User: The target is UPF0246 protein CMJ37_00645, from Phycisphaerae.

Target sequence: MLAVISPAKRLGTCPLPKSIETTAPRMANESRKLVELMRTFDAAGLSELMHISSSLAEENVQRFAAWKRTCTGDAEPAVCLFQGDVYRGLAVDGWKATDHRRAASHLRILSGLYGLLRPHDMILPHRLEMGTKLDHDRGRGLPAWWGTQITTALTEDLQQAKSKAIVNLASAEYAKAVQWDALPVPSVTCAFQESKGGKHRTLAAFAKPARGMFARWMLQAKPKSTEDLKAFNVDGYTFVPSASDESTLVFRRPQPAAA

Starting minibinder: GPLEALESYYDDPGLFRRYLDRLKESVRDFIEERARRGDDIDDDEFDELELEEGLSWFLEDEEDEALRRALRRAFRELYREAAREWRRRR

Predicted structure:
Amino acid sequence: MLAVISPAKRLGTCPLPKSIETTAPRMANESRKLVELMRTFDAAGLSELMHISSSLAEENVQRFAAWKRTCTGDAEPAVCLFQGDVYRGLAVDGWKATDHRRAASHLRILSGLYGLLRPHDMILPHRLEMGTKLDHDRGRGLPAWWGTQITTALTEDLQQAKSKAIVNLASAEYAKAVQWDALPVPSVTCAFQESKGGKHRTLAAFAKPARGMFARWMLQAKPKSTEDLKAFNVDGYTFVPSASDESTLVFRRPQPAAA
Amino acid sequence: GPLEALESYYDDPGLFRRYLDRLKESVRDFIEERARRGDDIDDDEFDELELEEGLSWFLEDEEDEALRRALRRAFRELYREAAREWRRRR
């Protein structure tokens, strides 16, 4: 079963077992065109466009200037480069070669710059969020840039994996780049809530790592159907039937104490 | 203080402890990123865009404005402590 996650703003590295083959990003020609456009911005332009500090903007001017389609010394596997809260939940540093091979078939990463990434696609450090309001010859914003290309790639990957459903673990910002109703299988979202005194809250600081934990759990539990997803019980989360429906699975922790 | 105000949103000590641990990790990541870029760590007057980025995972989809304000204040307090510790190690 295929899962889709967001990238991360924080970047780094992780160890990759030598037996794991790396790949080139499949949409790199489209990435090159975006980089050519991003190169037209100076640091002040990037700061305004992406709402980032001048220091981070200056760094990203240099990143776009140095960008190449082919792997360079700074290139990292996508699943290793991204280090945000979702990736803390994935805990890639603890993956064995078998986890990596499962991820190659069942995990996909959305990217503003690269479109749709496999875990071991070799990519370069960058900042270009899917929600960036970039003007271009296809409209405004990166969902308009990618059009149906991400959905087409997901359709091919779903068919190859013989996936019966797709699990959307991406943020709303990144999920906008996918035409979910055009996919050949139903989509399922997961909600991760903290419970206190009968009140239930989505706290992003916990929900983002929980998306990563869910994706990691899927690589190990090997769910075949959406029913199998209800067995997720990592880190105190449990399935809540009364809060769930066919397209949204709700998990909660800690459960409220009895009154 | 700001941490006491933040804690008042949670009467479960276990949940608040996990929340605080995640916030402290975010502060450490923020300091590490500033240091990597060559930013001055002994300065606790970083701009609002940097603060929003350091708290982005806590503020995303959070609609409670009082909680959002408590998070900002707590982040700045934790930053000051962590920045002093960082400088002492240099």
């Amino acid at each position: 079963m295929l899962a889709v996650i967001s990238p991360a703003k924080r970047l780094g590295t992780c160890p990759l077992p030598k037996s794991i083959e790396t790949t080139a990003p499949r949409m790199a020609n489209e990435s090159r065109k975006l980089v050519e456009l991003m190169r037209t911005f100076d640091a002040a332009g990037l700061s305004e466009l992406m709402h980032i500090s001048s220091s981070l903007a200056e760094e990203n001017v240099q990143r776009f200037a140095a960008w190449k389609r082919t792997c360079t010394g700074d290139a990292e596997p996508a699943v290793c480069l991204f280090q945000g809260d979702v990736y803390r939940g994935l805990a890639v540093d603890g993956w064995k070669a078998t986890d990596h091979r499962r991820a190659a078939s069942h995990l996909r990463i959305l990217s503003g710059l690269y479109g749709l990434l496999r875990p071991h696609d070799m990519i370069l450090p960058h900042r270009l969020e899917m929600g960036t309001k970039l003007d271009h010859d296809r409209g405004r914003g990166l969902p308009a840039w990618w059009g149906t290309q991400i959905t087409t790639a997901l359709t091919e990957d779903l068919q190859q994996a013989k996936s019966k459903a797709i699990v959307n673990l991406a943020s709303a910002e990144y999920a906008k780049a996918v035409q979910w109703d055009a996919l050949p299988v139903p989509s399922v979202t997961c909600a991760f809530q903290e419970s206190k005194g009968g009140k239930h809250r989505t706290l992003a600081a916990f929900a983002k790592p929980a998306r990563g934990m869910f994706a990691r759990w899927m690589l190990q539990a090997k769910p075949k159907s959406t029913e199998d997803l209800k067995a997720f019980n990592v880190d105190g989360y449990t399935f809540v039937p009364s809060a769930s429906d066919e397209s949204t699975l709700v998990f909660r922790r800690p459960q409220p104490a009895a009154a | 203080g700001p941490l006491e105000a933040l804690e008042s949103y949670y009467d479960d000590p276990g949940l608040f402890r996990r929340y605080l641990d995640r916030l402290k990790e975010s502060v450490r990541d923020f300091i590490e990123e500033r240091a990597r870029r060559g930013d001055d760590i002994d300065d606790d007057e970083f701009d609002e865009l940097e603060l929003e980025e350091g708290l982005s995972w806590f503020l995303e989809d959070e609609e409670d404005e009082a909680l959002r304000r408590a998070l900002r204040r707590a982040f700045r307090e934790l930053y000051r402590e962590a920045a002093r510790e960082w400088r002492r190690r240099r």

All structures and mutation outcomes here are computed predictions, not measurements.

With tyrosine in place of the binder's Arg18 and lysine in place of Arg22, how does it compare with the baseline, our starting design?

Model: It is predicted to bind far worse. In the baseline, these second-helix residues both reach the target: Arg18 rests against target Phe206 and Arg22 forms a salt bridge with target Asp85. The variant has no reliable placement, and neither mutation can be blamed alone.

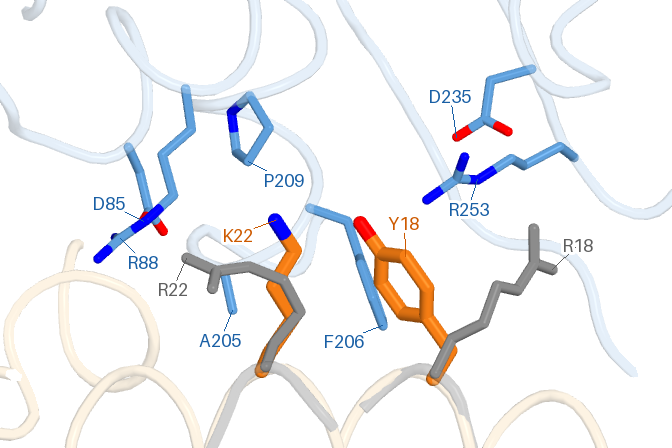
Tyrosine and lysine in place of Arg18 and Arg22 are overlaid on the baseline pose, with old side chains gray, new ones orange, and target residues, including Asp85 and Phe206, blue. Here and below, any dashes link polar atoms that lie close in one sampled model; only those that persist from model to model count as bonds in the text.

User: Does phenylalanine in place of the binder's Glu50 leave affinity intact?

Model: No, predicted affinity drops sharply. Glu50, on the third helix, lies against target Ser53. A large hydrophobic ring may fit poorly beside that small polar residue, though the variant's pose is too uncertain to tell.

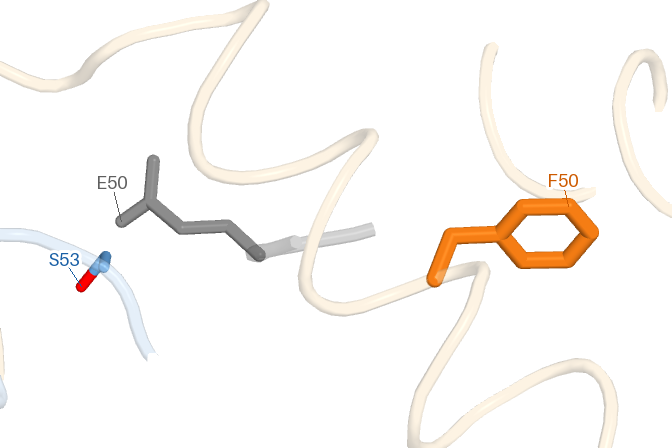
Phenylalanine in place of Glu50 is overlaid on the baseline pose beside target Ser53.

User: Would leucine in place of Tyr9 make the binder a stronger or weaker candidate?

Model: Neither; it seems equivalent in the prediction. This first-helix position trades a backbone hydrogen bond to target Lys196 for one to target Arg201. The binder gains some packing elsewhere but loses salt bridges to target Arg10 and Arg127, so the changes may cancel.

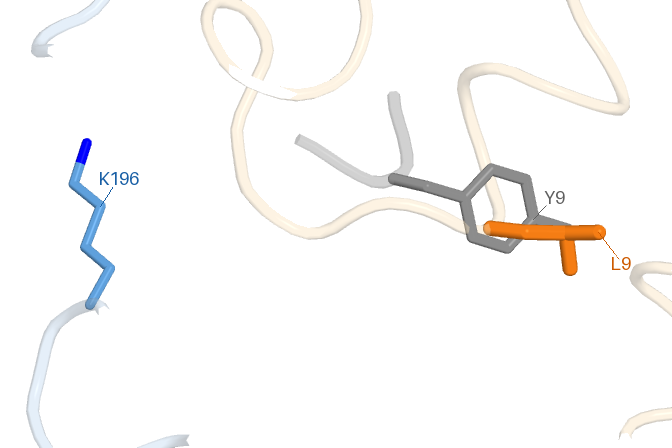
Leucine in place of Tyr9 is shown near target Lys196.

User: What would you anticipate from threonine in place of the binder's Arg37 and tyrosine in place of Glu53?

Model: A large decline in predicted binding. Arg37, on the second helix, hydrogen-bonds to target Ser55 and touches target Leu56 and Glu59, while Glu53, on the third, pairs with target Arg127. Losing either charged side chain could matter, but no dependable pose emerges.

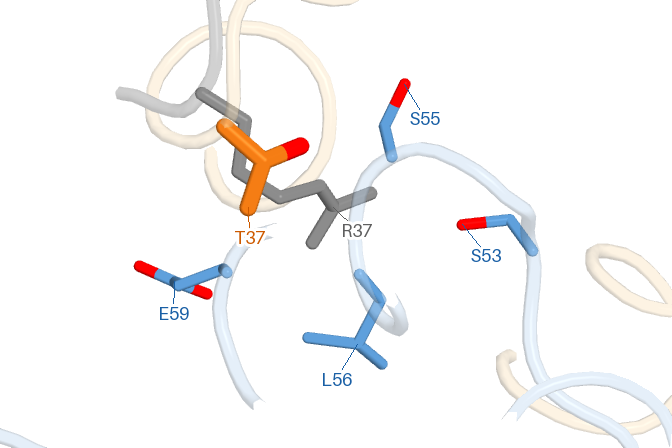
Threonine in place of Arg37 is shown with target Ser55, Leu56 and Glu59.

User: Does phenylalanine in place of the binder's Tyr10 enhance binding?

Model: Yes, it enhances predicted binding, and this variant becomes the baseline. The loop tyrosine only grazes target Lys196, whereas phenylalanine settles against target Leu203 and Phe206. Without its hydroxyl, the ring probably suits that hydrophobic patch better. Nearby, binder Ser8 and Asp11 gain hydrogen bonds, although binder Arg18 and Tyr19 give up some packing.

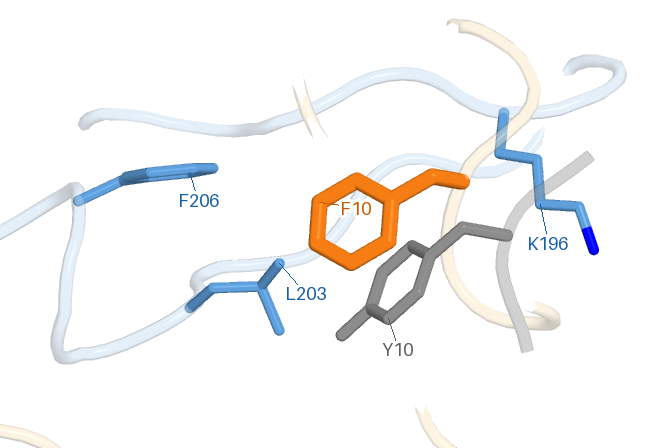
Phenylalanine in place of Tyr10 is shown with target Lys196, Leu203 and Phe206.

User: With tryptophan in place of Arg18, how does the binder compare with this new baseline?

Model: It is expected to bind far worse. Arg18 now forms a salt bridge with target Asp235, despite sitting near target Arg253. Tryptophan removes the charge and adds a bulky, rigid ring. Either could be the trouble, but the variant cannot be placed with confidence.

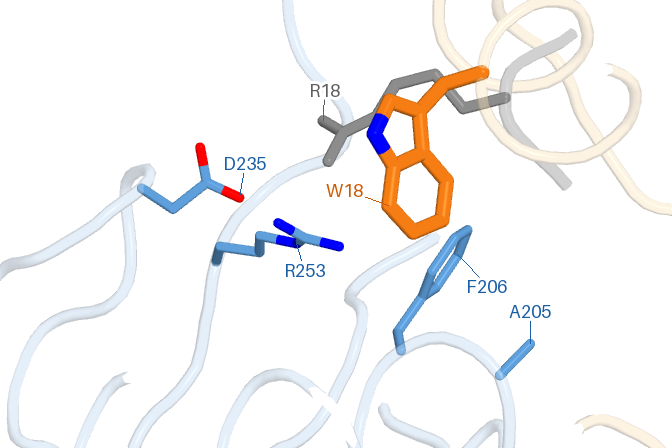
Tryptophan in place of Arg18 is shown with target Phe206, Asp235 and Arg253.

User: Does glutamate in place of the binder's Asp29 leave affinity intact?

Model: Yes, predicted affinity is intact, and the baseline stays. Both acids lie against target Arg10 from the second helix, but the longer glutamate moves its salt bridge from that arginine to target Arg88. One ion pair seems about as useful as the other.

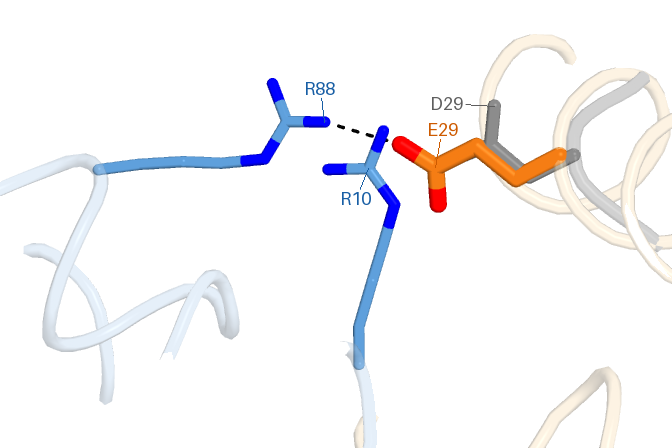
Glutamate in place of Asp29 is shown with target Arg10 and Arg88.

User: Would threonine in place of Arg37, this time alone, make the binder stronger or weaker?

Model: Weaker, the prediction suggests. Arginine hydrogen-bonds to target Ser55 and extends to target Glu59, while threonine merely touches Ser55. Binder Glu33 also ends up near the like-charged target Glu59. A long, positive side chain appears better matched to this acidic spot.

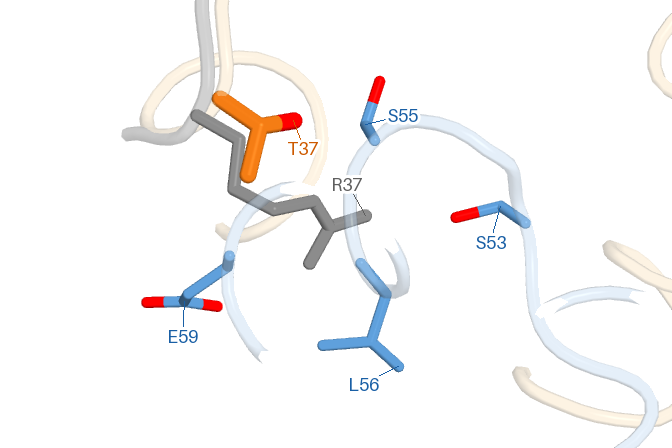
Threonine in place of Arg37 is shown beside target Ser53, Ser55, Leu56 and Glu59.

User: What outcome would you anticipate from proline in place of the binder's Arg36?

Model: A decline in modelled binding. Arg36 forms a salt bridge with target Glu59, whereas proline makes no lasting contact. Proline may also distort the second helix, which would fit the loss of neighboring contacts: binder Arg37 leaves target Glu59, and binder Asp39 loses its hydrogen bond to target Ser55.

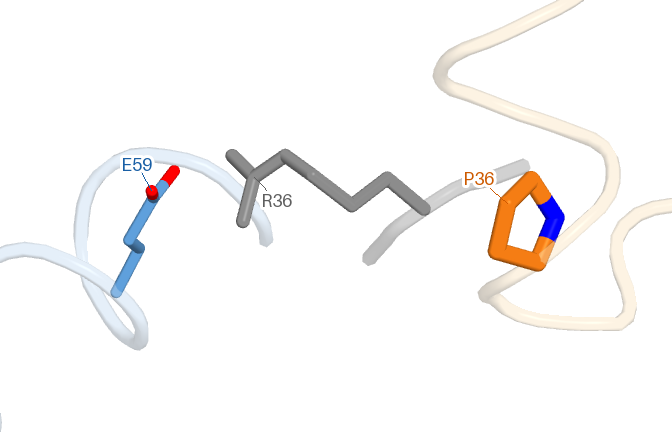
Proline in place of Arg36 is shown near target Glu59.

User: Do valine in place of the binder's Tyr19 and lysine in place of Arg36 enhance binding?

Model: No, they reduce predicted binding. On the second helix, Tyr19 covers target Ala205 and Phe206, but the smaller valine reaches only Phe206. Lysine keeps the positive charge yet fails to keep the salt bridge with target Glu59. The binder also shifts on the target, and this trial cannot separate the two mutations' effects.

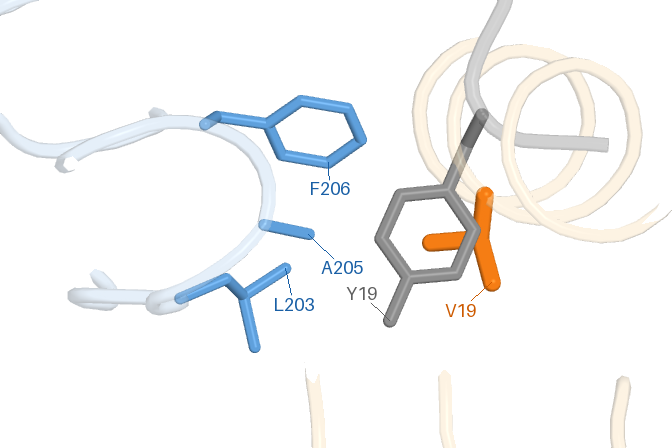
Valine in place of Tyr19 is shown with target Leu203, Ala205 and Phe206.

User: With tryptophan in place of Tyr9 and tyrosine in place of Arg18, how does the binder compare with the baseline?

Model: Its computed binding is far worse. In the baseline, Tyr9 leans on target Arg201 and Arg18 pairs with target Asp235. The variant has no trustworthy pose to inspect. Every trial with a large ring at position 18 has fared badly, which casts suspicion there without clearing the tryptophan at position 9.

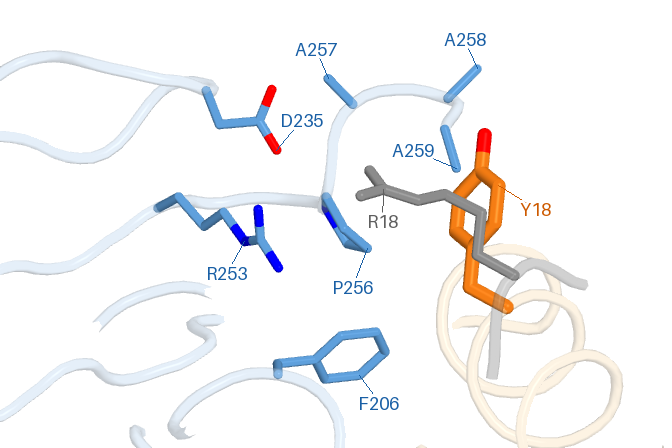
Tyrosine in place of Arg18 is shown with target Phe206, Asp235, Arg253 and Pro256.

User: Does arginine in place of the binder's Glu60 leave affinity intact?

Model: Yes, modelled affinity holds, and the baseline keeps its glutamate. That loop residue forms a salt bridge with target Lys208 but sits near target Asp85 and Glu173. Arginine pairs with Glu173 instead, while approaching target Lys9 and Lys208. This patch carries both charges, so either side chain probably meets a mix of attraction and repulsion.

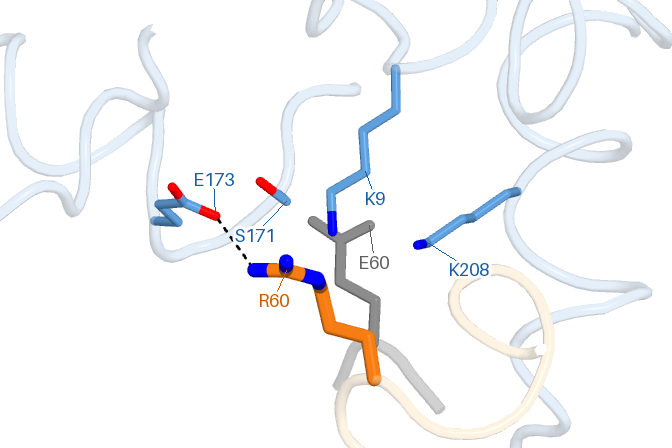
Arginine in place of Glu60 is shown with target Lys9, Glu173 and Lys208.

User: Would leucine in place of Tyr9 make the binder stronger or weaker now that it carries Phe10?

Model: Stronger, according to the prediction, and it becomes the baseline. Tyrosine's packing against target Arg201 gives way to a backbone hydrogen bond. In the adjoining binder loop, Asp11 pairs with target Lys199 and Asp12 with target Lys196, although Phe10 leaves target Leu203 and Phe206. The same mutation is neutral beside Tyr10, so its value seems to depend on its neighbor, perhaps through the way the loop settles.

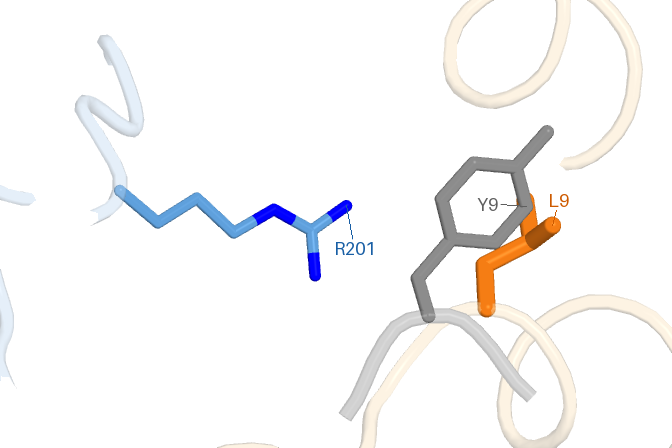
Leucine in place of Tyr9 is shown near target Arg201, with the earlier binder overlaid on the variant's pose.

User: What would you anticipate from histidine in place of the binder's Arg18?

Model: A decline in predicted binding. In this baseline, Arg18 touches target Phe206 and forms a salt bridge with target Glu194. Histidine, shorter and mostly uncharged, keeps the packing but loses the ion pair, and contacts from binder Leu9, Asp11 and Leu15 go too. Packing alone appears insufficient at this position.

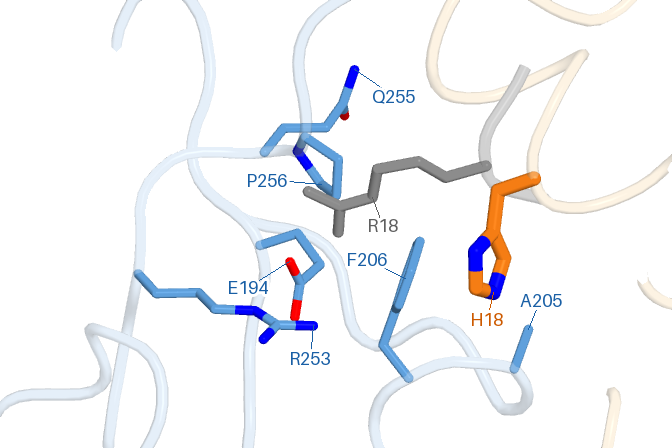
Histidine in place of Arg18 is shown with target Glu194, Phe206 and Arg253.

User: Does tryptophan in place of the binder's Phe58 enhance binding?

Model: No, predicted binding is essentially unaltered, so Phe58 stays. Either ring rests on target Ala205 from the third helix. The larger one finds no additional partner, and binder Tyr19 loses its own contact with that alanine.

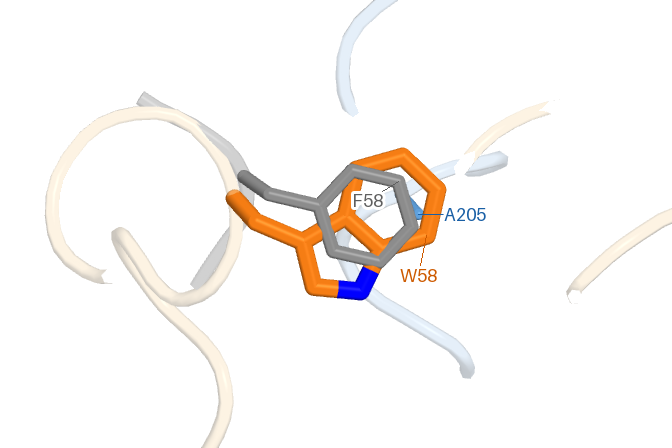
Tryptophan in place of Phe58 is shown beside target Ala205.

User: With asparagine in place of Asp12 and valine in place of Leu71, how does the binder compare with the baseline?

Model: It is predicted to bind better, and both mutations are kept. Asn12 gives up the loop's salt bridge with target Lys196 but still touches it, and adds hydrogen bonds to target Gln255 and the backbone of target Pro256. Its amide can donate hydrogen bonds, which a charged aspartate cannot. Binder Leu15 also gains contact with Pro256, while binder Arg18 loses its pairing with target Glu194. Position 71, on the fourth helix, has no steady contact before or after. The contacts therefore point toward Asn12, but no variant isolates it.

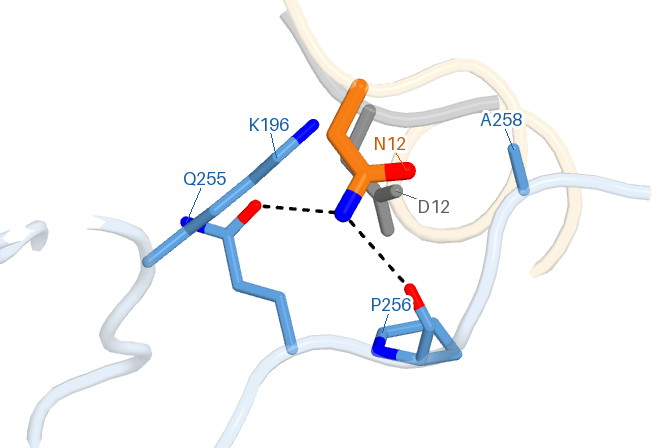
Asparagine in place of Asp12 is shown with target Lys196, Gln255 and Pro256.

User: Which design comes out best overall?

Model: The one carrying Leu9, Phe10, Asn12 and Val71. It is predicted to bind far better than the start, and its interface is modelled with confidence.

Final sequence: GPLEALESLFDNPGLFRRYLDRLKESVRDFIEERARRGDDIDDDEFDELELEEGLSWFLEDEEDEALRRAVRRAFRELYREAAREWRRRR

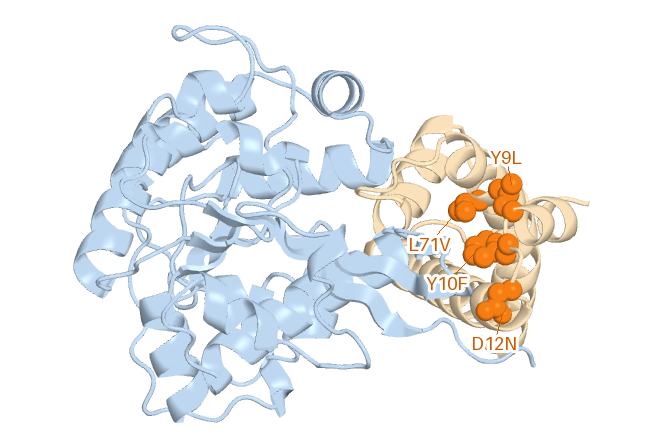
The whole final complex is shown with the target pale blue, the binder pale orange, and side chains that differ from the start as orange spheres.

User: What does this target want from a binder?

Model: The predictions favor a second helix that covers target Leu203, Ala205 and Phe206 with hydrophobic and aromatic side chains, here Leu15 and Tyr19. They also favor long, positive side chains along that helix: Arg18 beside target Phe206, and Arg36 and Arg37 toward target Glu59. Binder Arg22 pairs with target Asp85, though it is never varied alone.

Around the binder's first loop, they favor Leu9 together with Phe10, and probably a neutral hydrogen-bond donor at position 12 facing target Gln255 and Pro256. There is more freedom at binder position 29, which takes either acid, at 58, which takes phenylalanine or tryptophan, and at 60, which takes glutamate or arginine.

The predictions argue against rings at binder position 18, phenylalanine at 50, proline at 36, and shortening Arg37 to threonine.